Designing an antibody Fv against a bacterial DUF2442 domain-containing protein

Target, a DUF2442 domain-containing protein: MIDVEVTDDELIVGLADGRVISAPLLWFPRLSYGTVAERNNFVIQRTSIHWPDLDEDIGVETLLLGRGLGERPESFQRWLEQRNKIYA

Starting Fv, with its heavy chain (HC) and light chain (LC) each numbered sequentially: VH: QVQLVQSGAEVKKPGASVKVSCETSGYTFKNYDISWVRQAPGHGLEWMGWIAVLYGVTNYAQKLQGRVTMTTDTSTSTAYMELRSLRSDDTAVYYCARAKNGGHNLAYWGQGTLVTVSS VL: DIQMTQSPSSVSASVGDRVTITCRASQGIDKELAWFQHKPGKAPKLLIYAADKLASGVPSRFSGSGSGTDFTLTISSLQPEDFATYYCQQYYVLLYTFGQGTRLEIK

Backbone model:
């Protein structure tokens, strides 16, 4: 069973086997710089979590491996530019 | 103790540039953003932009695009704001502030830096 | 940009009075709004975040309310040190904006 919580500081995921994994929210800039409503609008999939409003997908394997930054700065910059056009 | 200490007052002529520094201490520099806010005499607070320190990504107010550059030096935990092609209406007190997630939690501010632009 | 419009532009009140300042956003911003106090010669001071949450070290006579487009800052019993200009600020979109300010004078 997967349970998901997004705070200002962390992405927290409960696994089916009872483990709880957390990662710094800063690793996922779309979550970090999205609105509270956007962060909370997620769909739990078989091996991943999808945020439709942010076009973000985070795999359970990525969280287990703990590899750090989930997005390159150039990709974050492009997402930010597109987002600013929507809210301008 | 979170502290942001800014560089001293400056007097500039129109057309010049100014670079204001913001030296931080008491927290992990790369875990937060830096926002820059100014206030011209007789006017309200104006947001200028922020820099996401971890990523080196900036976001500027549209009216300042092309004239402003925000940078950091992580080895000294210092943020910089450079404003070019100065005009008299750029006379203001310039503040840096620590931000989280772009604009959350602006609880810690520098003391302000007066920049006067006069001919 | 999201425009933030404060009212009134200025207010004059006596010590002990209840003062209410409003802020209207040009579009919905949920509760992603902060209130600041600004005194001449000092940096702005965060009073309220998330529309209604009191920042650390801020006296309990300050309170905030609202969601969506209409927001209110209330000082329940005005003190002499509350003379200042007050600003709302949206942080819903990453192109932040402040209201134009409300100047509070104590008489």
């Amino acid at each position: 069973m997967i349970d998901v919580e997004v705070t200002d500081d962390e992405l927290i995921v409960g696994l089916a086997d009872g483990r709880v994994i957390s990662a710094p929210l800063l690793w996922f800039p779309r979550l970090s710089y999205g609105t509270v409503a956007e962060r909370n609008n997620f769909v739990i999939q078989r091996t991943s979590i999808h945020w439709p409003d942010l076009d973000e997908d985070i795999g359970v394997e990525t969280l287990l491996l703990g590899r750090g930054l989930g997005e390159r700065p150039e990709s974050f910059q492009r997402w930010l530019e597109q987002r600013n056009k929507i809210y301008a | 103790q979170v502290q942001l200490v800014q560089s001293g007052a400056e007097v500039k002529k129109p057309g010049a540039s100014v670079k204001v520094s913001c030296e931080t201490s008491g927290y992990t520099f790369k875990n937060y953003d830096i926002s820059w806010v100014r206030q011209a005499p007789g006017h309200g607070l104006e947001w200028m932009g922020w820099i996401a320190v971890l990523y080196g990504v900036t976001n500027y107010a549209q009216k300042l695009q092309g004239r402003v550059t925000m940078t950091t030096d992580t080895s000294t935990s210092t943020a910089y704001m450079e404003l070019r092609s100065l005009r008299s209406d750029d006379t203001a007190v310039y503040y840096c502030a620590r931000a989280k997630n772009g604009g959350h939690n602006l609880a810690y501010w520098g003391q302000g830096t007066l920049v006067t632009v006069s001919s | 940009d999201i425009q933030m419009t404060q009212s009134p532009s200025s207010v004059s009140a006596s010590v002990g009075d209840r003062v209410t300042i409003t802020c209207r956003a040009s579009q919905g911003i949920d509760k992603e709004l902060a209130w600041f106090q600004h005194k001449p010669g000092k940096a702005p001071k965060l009073l309220i975040y998330a529309a209604d949450k009191l920042a650390s070290g801020v006296p309990s006579r300050f309170s905030g309310s609202g969601s969506g487009t209409d927001f209110t800052l209330t000082i329940s019993s005005l003190q002499p040190e509350d003379f200042a200009t007050y600003y709302c600020q949206q942080y819903y979109v990453l192109l932040y904006t402040f209201g134009q300010g409300t100047r509070l004078e104590i008489k």

All structures and outcomes here are computed predictions, and none has been tested by experiment.

1. With HC Gly102 changed to Ser, predicted binding is about the same as for the starting design, the initial parent. Gly102 only grazes target Tyr33, whereas the serine hydrogen-bonds to the backbone of target Asp8. Next door, HC Asn101 loses its hydrogen bond to target Ser32, so one polar contact may simply offset another. The edit is not kept.

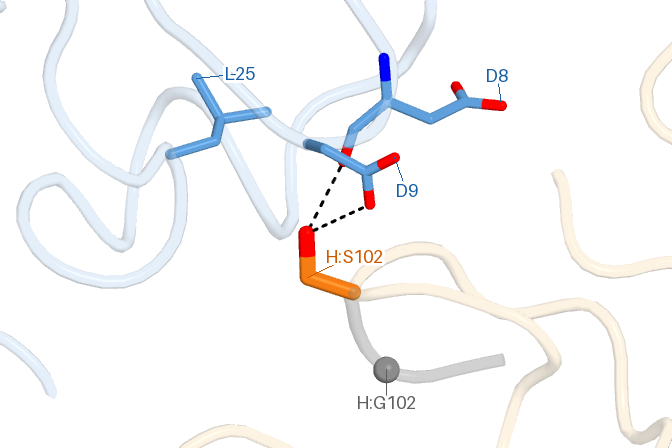
HC Gly102 to Ser near target Asp8, Asp9 and Leu25, with the old residue in gray, the new one in orange and the target's residues in blue. Throughout, dashed lines are the polar contacts of just the one model drawn; only those that persist from model to model count as bonds in the text.

2. In the HC Asn59 to Thr mutant, predicted recognition of the target is poorer than in the parent. Asn59 rests against target Leu80 and hydrogen-bonds to target Asn84, but the shorter, branched threonine hardly reaches either. HC Asn101 also shifts from target Ser32 to Tyr33, and LC Leu94 leaves Tyr33. The lost reach probably matters, and Asn59 stays.

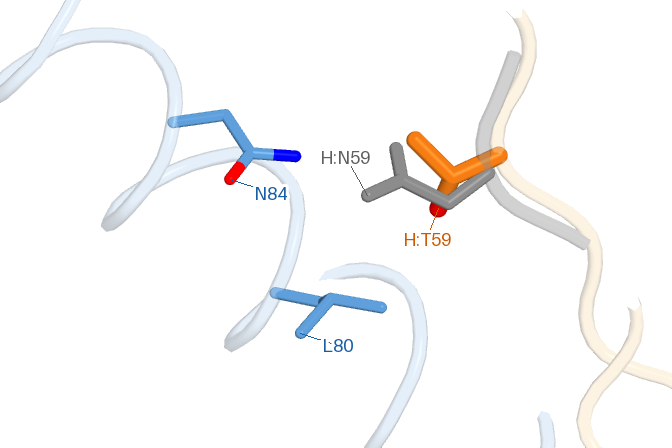
HC Asn59 to Thr beside target Leu80 and Asn84.

3. The mutant bearing HC Trp50 to Ser and HC Ala52 to Asp is predicted to form a looser complex than the parent. The broad tryptophan ring covers target Tyr33 and Leu80, while serine makes no lasting contact. Asp52, like alanine, just brushes target Tyr33 and Phe76, but brings a charge to these aromatic rings. Either the lost packing or the charge could be responsible, and both edits are dropped.

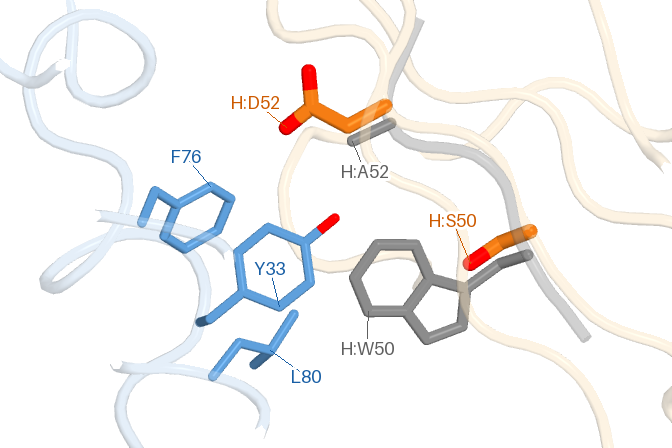
HC Trp50 to Ser and HC Ala52 to Asp, with target Tyr33, Phe76 and Leu80.

4. Grafting LC Val93 to Ser onto the parent improves its predicted grip on the target. Both valine and serine lie against target Tyr87, but with serine present, LC Tyr92 packs on that ring too. The smaller side chain may leave room for Tyr87 to settle against the CDR-L3 loop. This mutant becomes the parent.

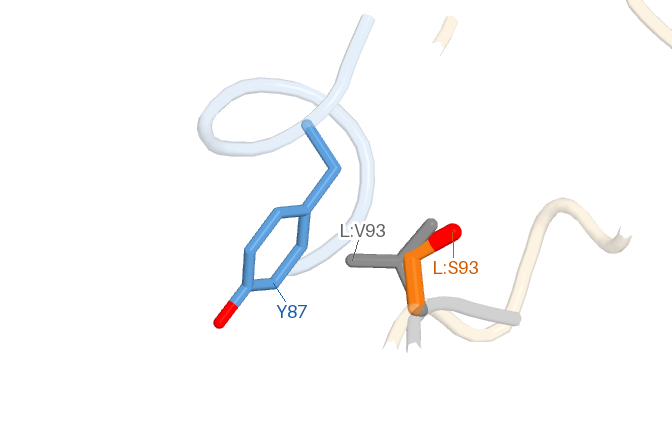
LC Val93 to Ser next to target Tyr87.

5. HC Gly102 to Asn and LC Leu95 to Phe together make the binder neither clearly tighter nor looser in the prediction. Asn102 adds a hydrogen bond to the backbone of target Gly34, and Phe95 extends leucine's contact with target Asn84 to Tyr87. Meanwhile, HC Val57 comes away from target Pro73. Added contacts evidently need not bring a net gain, and neither edit is kept.

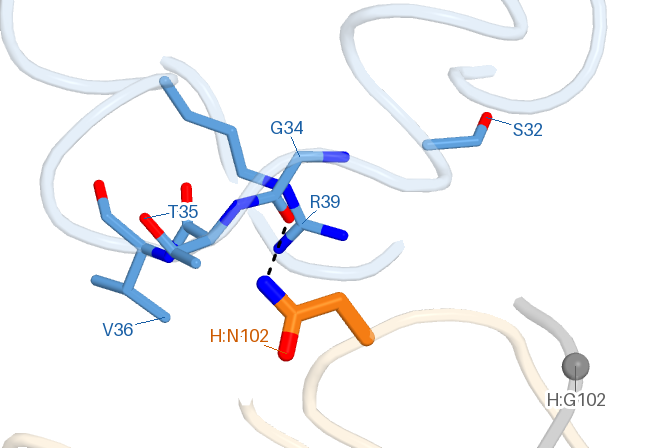
HC Gly102 to Asn, with target Ser32, Gly34, Thr35, Val36 and Arg39.

6. Under HC Tyr32 to Lys, predicted binding is roughly preserved. Neither side chain holds a steady contact with the target, which probably explains why so different a residue is tolerated. HC Asn101 loses its packing and backbone hydrogen bond with target Ser32, at no evident cost. The parent is unchanged.

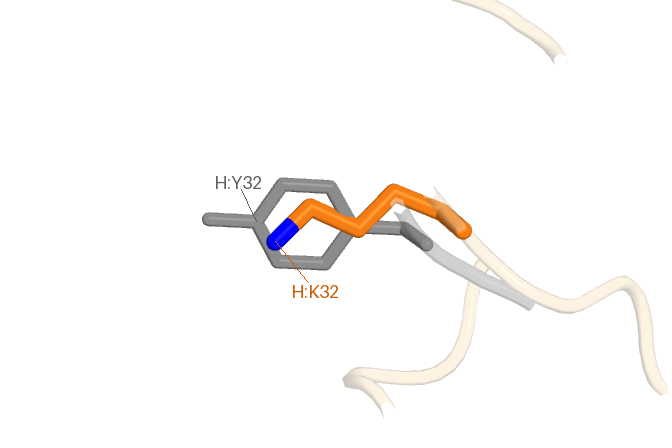
HC Tyr32 to Lys, with no target residue near enough to be drawn.

7. In the HC Ala52 to Val mutant, modelled recognition falls below the parent's. Valine packs against target Tyr33 and Phe76, which alanine only skims, and the backbone of HC Thr58 gains a hydrogen bond to target Gln77. HC Asn101 loses its bond to the backbone of target Ser32. These contacts do not readily explain the decline, though a side chain that branches so near the backbone may fit awkwardly here. The edit is discarded.

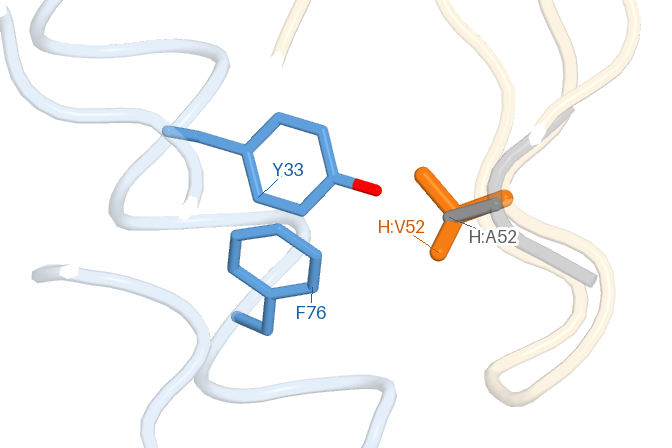
HC Ala52 to Val against target Tyr33 and Phe76.

8. With HC Tyr55 to Phe and LC Leu94 to Thr, the complex is expected to be looser than the parent's. Lacking the hydroxyl, Phe55 gives up hydrogen bonds to the backbone of target Leu26 and Trp27. It also loses target Pro73, while staying on Pro29, Leu69 and Phe76. Thr94 keeps leucine's contacts with target Tyr33 and Leu80 and adds a hydrogen bond to Asn84, but offers less nonpolar surface. Either edit may be costly, and neither is carried forward.

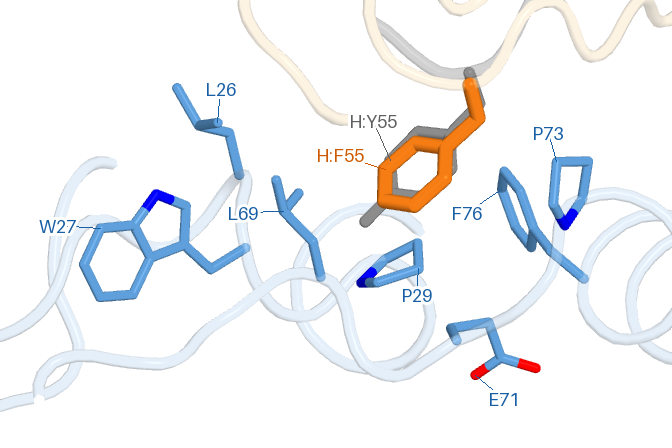
HC Tyr55 to Phe among target Leu26, Trp27, Pro29, Leu69, Pro73 and Phe76.

9. Adding HC Asn101 to Leu and LC Leu95 to Phe to the parent loosens its predicted grip. Asn101 hydrogen-bonds to both the side chain and backbone of target Ser32 and packs on Ser32 and Tyr33. Leucine cannot make those bonds and touches only target Leu26. Phe95 spreads from target Asn84 to Tyr87 and Ala88. Because Phe95 was tolerated in mutant 5, suspicion falls on Leu101, although neither edit is tested alone. Both are dropped.

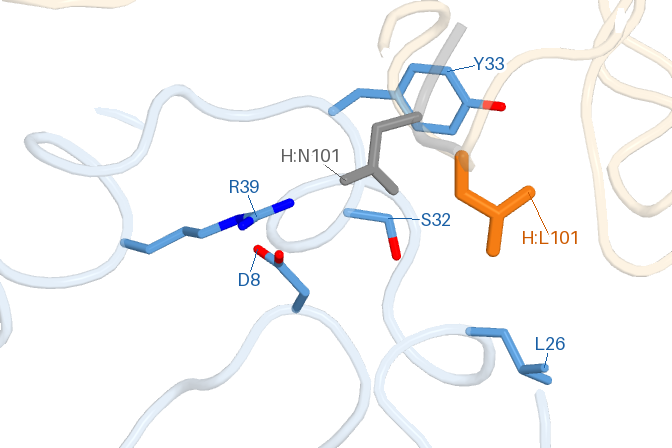
HC Asn101 to Leu, with target Asp8, Leu26, Ser32, Tyr33 and Arg39.

10. HC Ala52 to Met and HC Tyr55 to Leu together yield a binder predicted to be tighter than the parent. Methionine, long and unbranched, reaches target Pro29 and packs on Tyr33 and Phe76, where alanine made only glancing contact. Leu55 gives up Pro29 and tyrosine's backbone hydrogen bonds but remains on target Leu69, Pro73 and Phe76. HC Asp33 stops packing on target Tyr33. The two edits may complement each other, one growing into space the other vacates on this hydrophobic patch. The pair enters the parent.

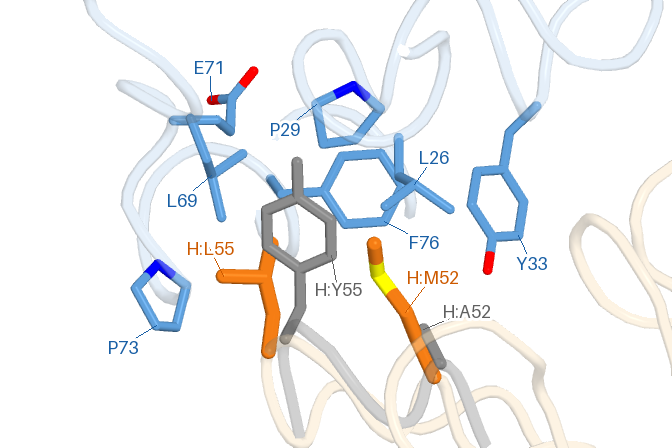
HC Tyr55 to Leu and HC Ala52 to Met, with target Pro29, Tyr33, Leu69, Pro73 and Phe76.

11. Under HC Gly102 to Gln and HC Asn105 to Tyr, predicted binding improves. Where glycine offered almost nothing, glutamine packs on target Leu26, Ser32 and Tyr33 and hydrogen-bonds to Ser32. Position 105 has no steady target contact before or after. Contacts shift along CDR-H3: HC Asn101 leaves target Ser32 and Tyr33 and bonds to Asp9, HC His104 bonds to target Arg39, and HC Lys100 loses its salt bridge with Asp9. HC Leu55 also gains target Glu71. Glutamine's reach is a plausible cause, but Tyr105 could help shape the loop. This mutant is the new parent.

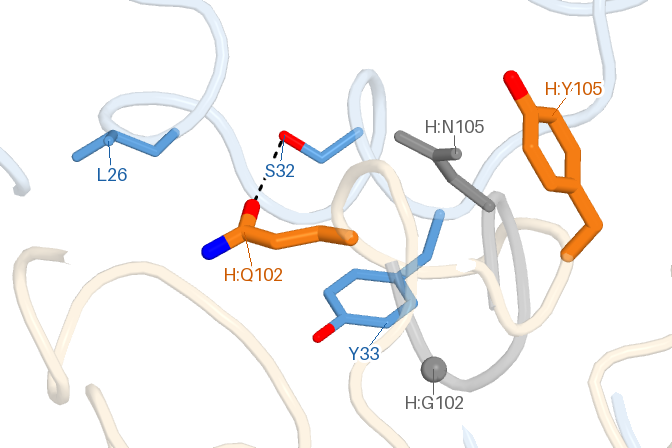
HC Gly102 to Gln and HC Asn105 to Tyr, with target Leu26, Ser32 and Tyr33.

12. In the mutant with HC Asp33 to Gly and HC Leu55 to Phe, predicted recognition is far poorer than in the parent. Glycine removes the aspartate's hydrogen bond to target Tyr33. Phe55 trades target Glu71 for Pro29 and Arg72, while HC Val57 loses target Pro73. The missing polar anchor, or a ring crowding Met52 at Pro29, could account for the drop. Both edits are set aside.

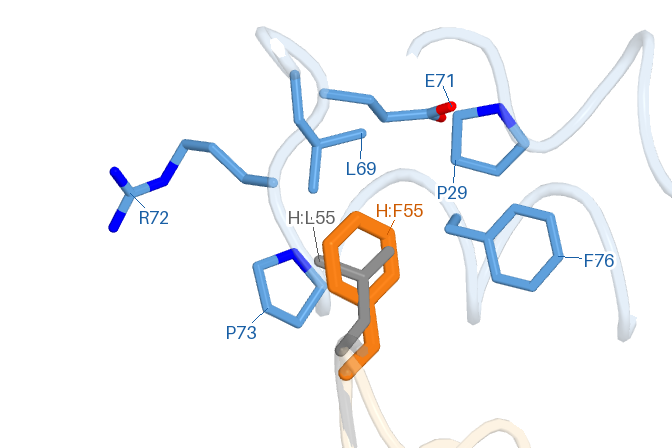
HC Leu55 to Phe among target Pro29, Leu69, Glu71, Arg72, Pro73 and Phe76.

13. With HC Asn59 to Asp, the modelled complex is much looser than the parent's. Aspartate still packs on target Leu80 and hydrogen-bonds to Asn84, so the local contacts do not explain the result. Farther off, HC Leu55 loses target Leu69 and Glu71, and HC His104 loses Arg39. One possibility is that a charge is expensive to shield from water beside Leu80, where a neutral amide of the same size is comfortable. Asn59 is retained.

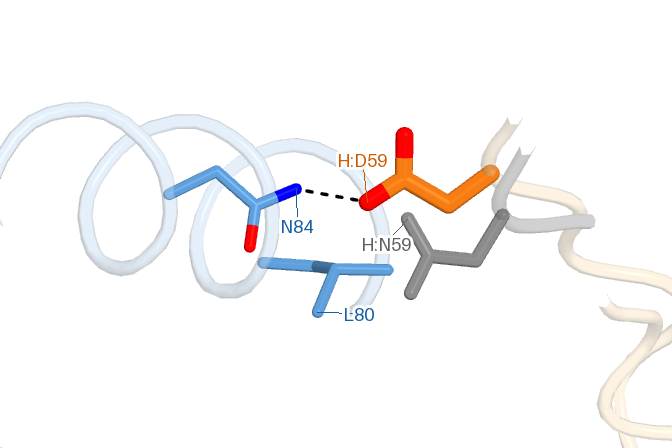
HC Asn59 to Asp beside target Leu80 and Asn84.

14. Grafting HC Val57 to Ile onto the parent leaves its predicted grip essentially unchanged. Isoleucine lies on the same target residues as valine, Pro73, Phe76 and Gln77, while HC Leu55 slips off target Leu69 and Glu71. The extra carbon seems to fit without finding a new partner. The parent keeps valine.

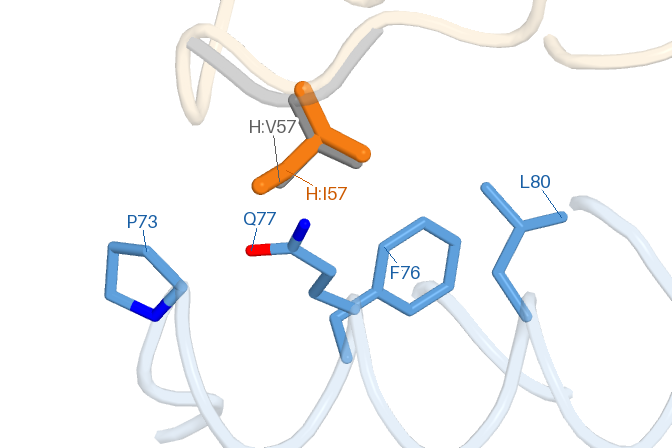
HC Val57 to Ile, with target Pro73, Phe76, Gln77 and Leu80.

15. HC Gly103 to His and LC Leu95 to Val together are predicted to make a far looser binder. Histidine replaces a faint contact with packing on target Tyr33, Gly34 and Thr35 and a hydrogen bond to the Tyr33 backbone. However, the bonds from HC Asn101 to target Asp9 and from HC His104 to target Arg39 disappear, suggesting that the loop needs glycine's small size or flexibility. The shorter Val95 also all but loses leucine's contact with target Asn84. The blame cannot be divided, and neither edit is kept.

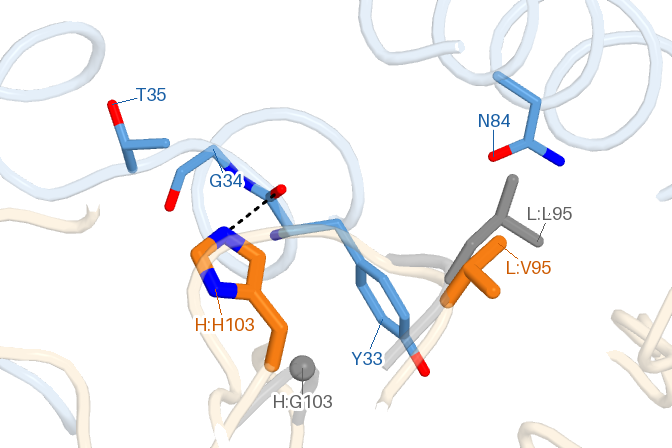
HC Gly103 to His and LC Leu95 to Val, with target Tyr33, Gly34, Thr35 and Asn84.

16. Under HC Gln102 to Glu and LC Leu94 to Phe, predicted binding is impaired. Glu102 leaves target Ser32 and Tyr33 and rests on Leu25 and Leu26, perhaps disfavored by the like charges of target Asp8 and Asp9 nearby. HC His104 moves from target Arg39 to Ser32 and Tyr33, and HC Asn101 loses Asp9. Phe94 keeps target Tyr33 and gains Gly34, but gives up leucine's packing on Leu80 and Arg83. Either edit could contribute, and the parent stands.

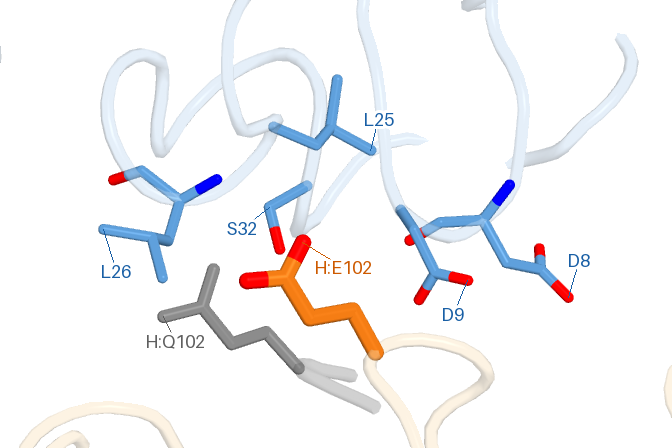
HC Gln102 to Glu near target Asp8, Asp9, Leu25, Leu26 and Ser32.

17. In the mutant with HC Val57 to Ile and LC Ser93 to Gln, computed recognition is weaker than in the parent. Ile57 again matches valine's contacts and was neutral alone, which points to Gln93. Glutamine still touches target Tyr87, but that residue loses its packing with LC Tyr92 and its backbone hydrogen bond with LC Asp1. As with the original valine, a side chain larger than serine seems to keep Tyr87 from settling in. Neither edit is adopted.

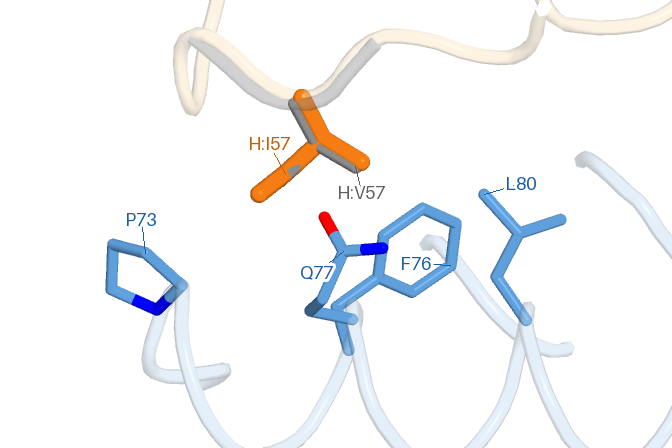
HC Val57 to Ile beside target Pro73, Phe76, Gln77 and Leu80.

The best design overall is mutant 11, which carries LC Val93 to Ser, HC Ala52 to Met, HC Tyr55 to Leu, HC Gly102 to Gln and HC Asn105 to Tyr. It is predicted to bind far better than the starting Fv, and its interface is modelled with confidence.

Final sequence: VH: QVQLVQSGAEVKKPGASVKVSCETSGYTFKNYDISWVRQAPGHGLEWMGWIMVLLGVTNYAQKLQGRVTMTTDTSTSTAYMELRSLRSDDTAVYYCARAKNQGHYLAYWGQGTLVTVSS VL: DIQMTQSPSSVSASVGDRVTITCRASQGIDKELAWFQHKPGKAPKLLIYAADKLASGVPSRFSGSGSGTDFTLTISSLQPEDFATYYCQQYYSLLYTFGQGTRLEIK

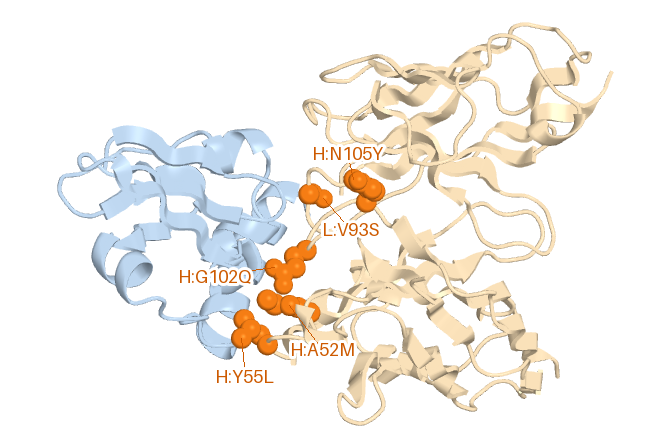
The whole final complex, with the target in pale blue, the binder in pale orange and the side chains that differ from the start as orange spheres.

For this target, the predictions favor nonpolar cover over Pro29, Tyr33, Leu69, Pro73, Phe76 and Leu80. That means a broad aromatic ring at HC Trp50, a long, flexible Met52 paired with Leu55 on the HC, Val or Ile at HC position 57, and leucine at LC position 94. They also favor well-placed polar groups: HC Asp33 bonding to target Tyr33, a neutral HC Asn59 reaching target Asn84, and HC Asn101, Gln102 and His104 meeting target Asp9, Ser32 and Arg39, respectively. Target Tyr87 is best served by a small serine at LC position 93, which appears to let LC Tyr92 and the start of the LC gather around it.

The predictions argue most directly against Thr or Asp at HC position 59, Val at HC position 52 and bulk at LC position 93. Less certainly, because these edits come only in pairs, they discourage shrinking HC Asp33, HC Trp50 or LC Leu95, replacing LC Leu94 or HC Gly103, and placing Phe at HC position 55, Leu at HC position 101 or an acid at HC positions 52 and 102. Throughout, a new contact is most promising when the neighboring residues can still settle against the target.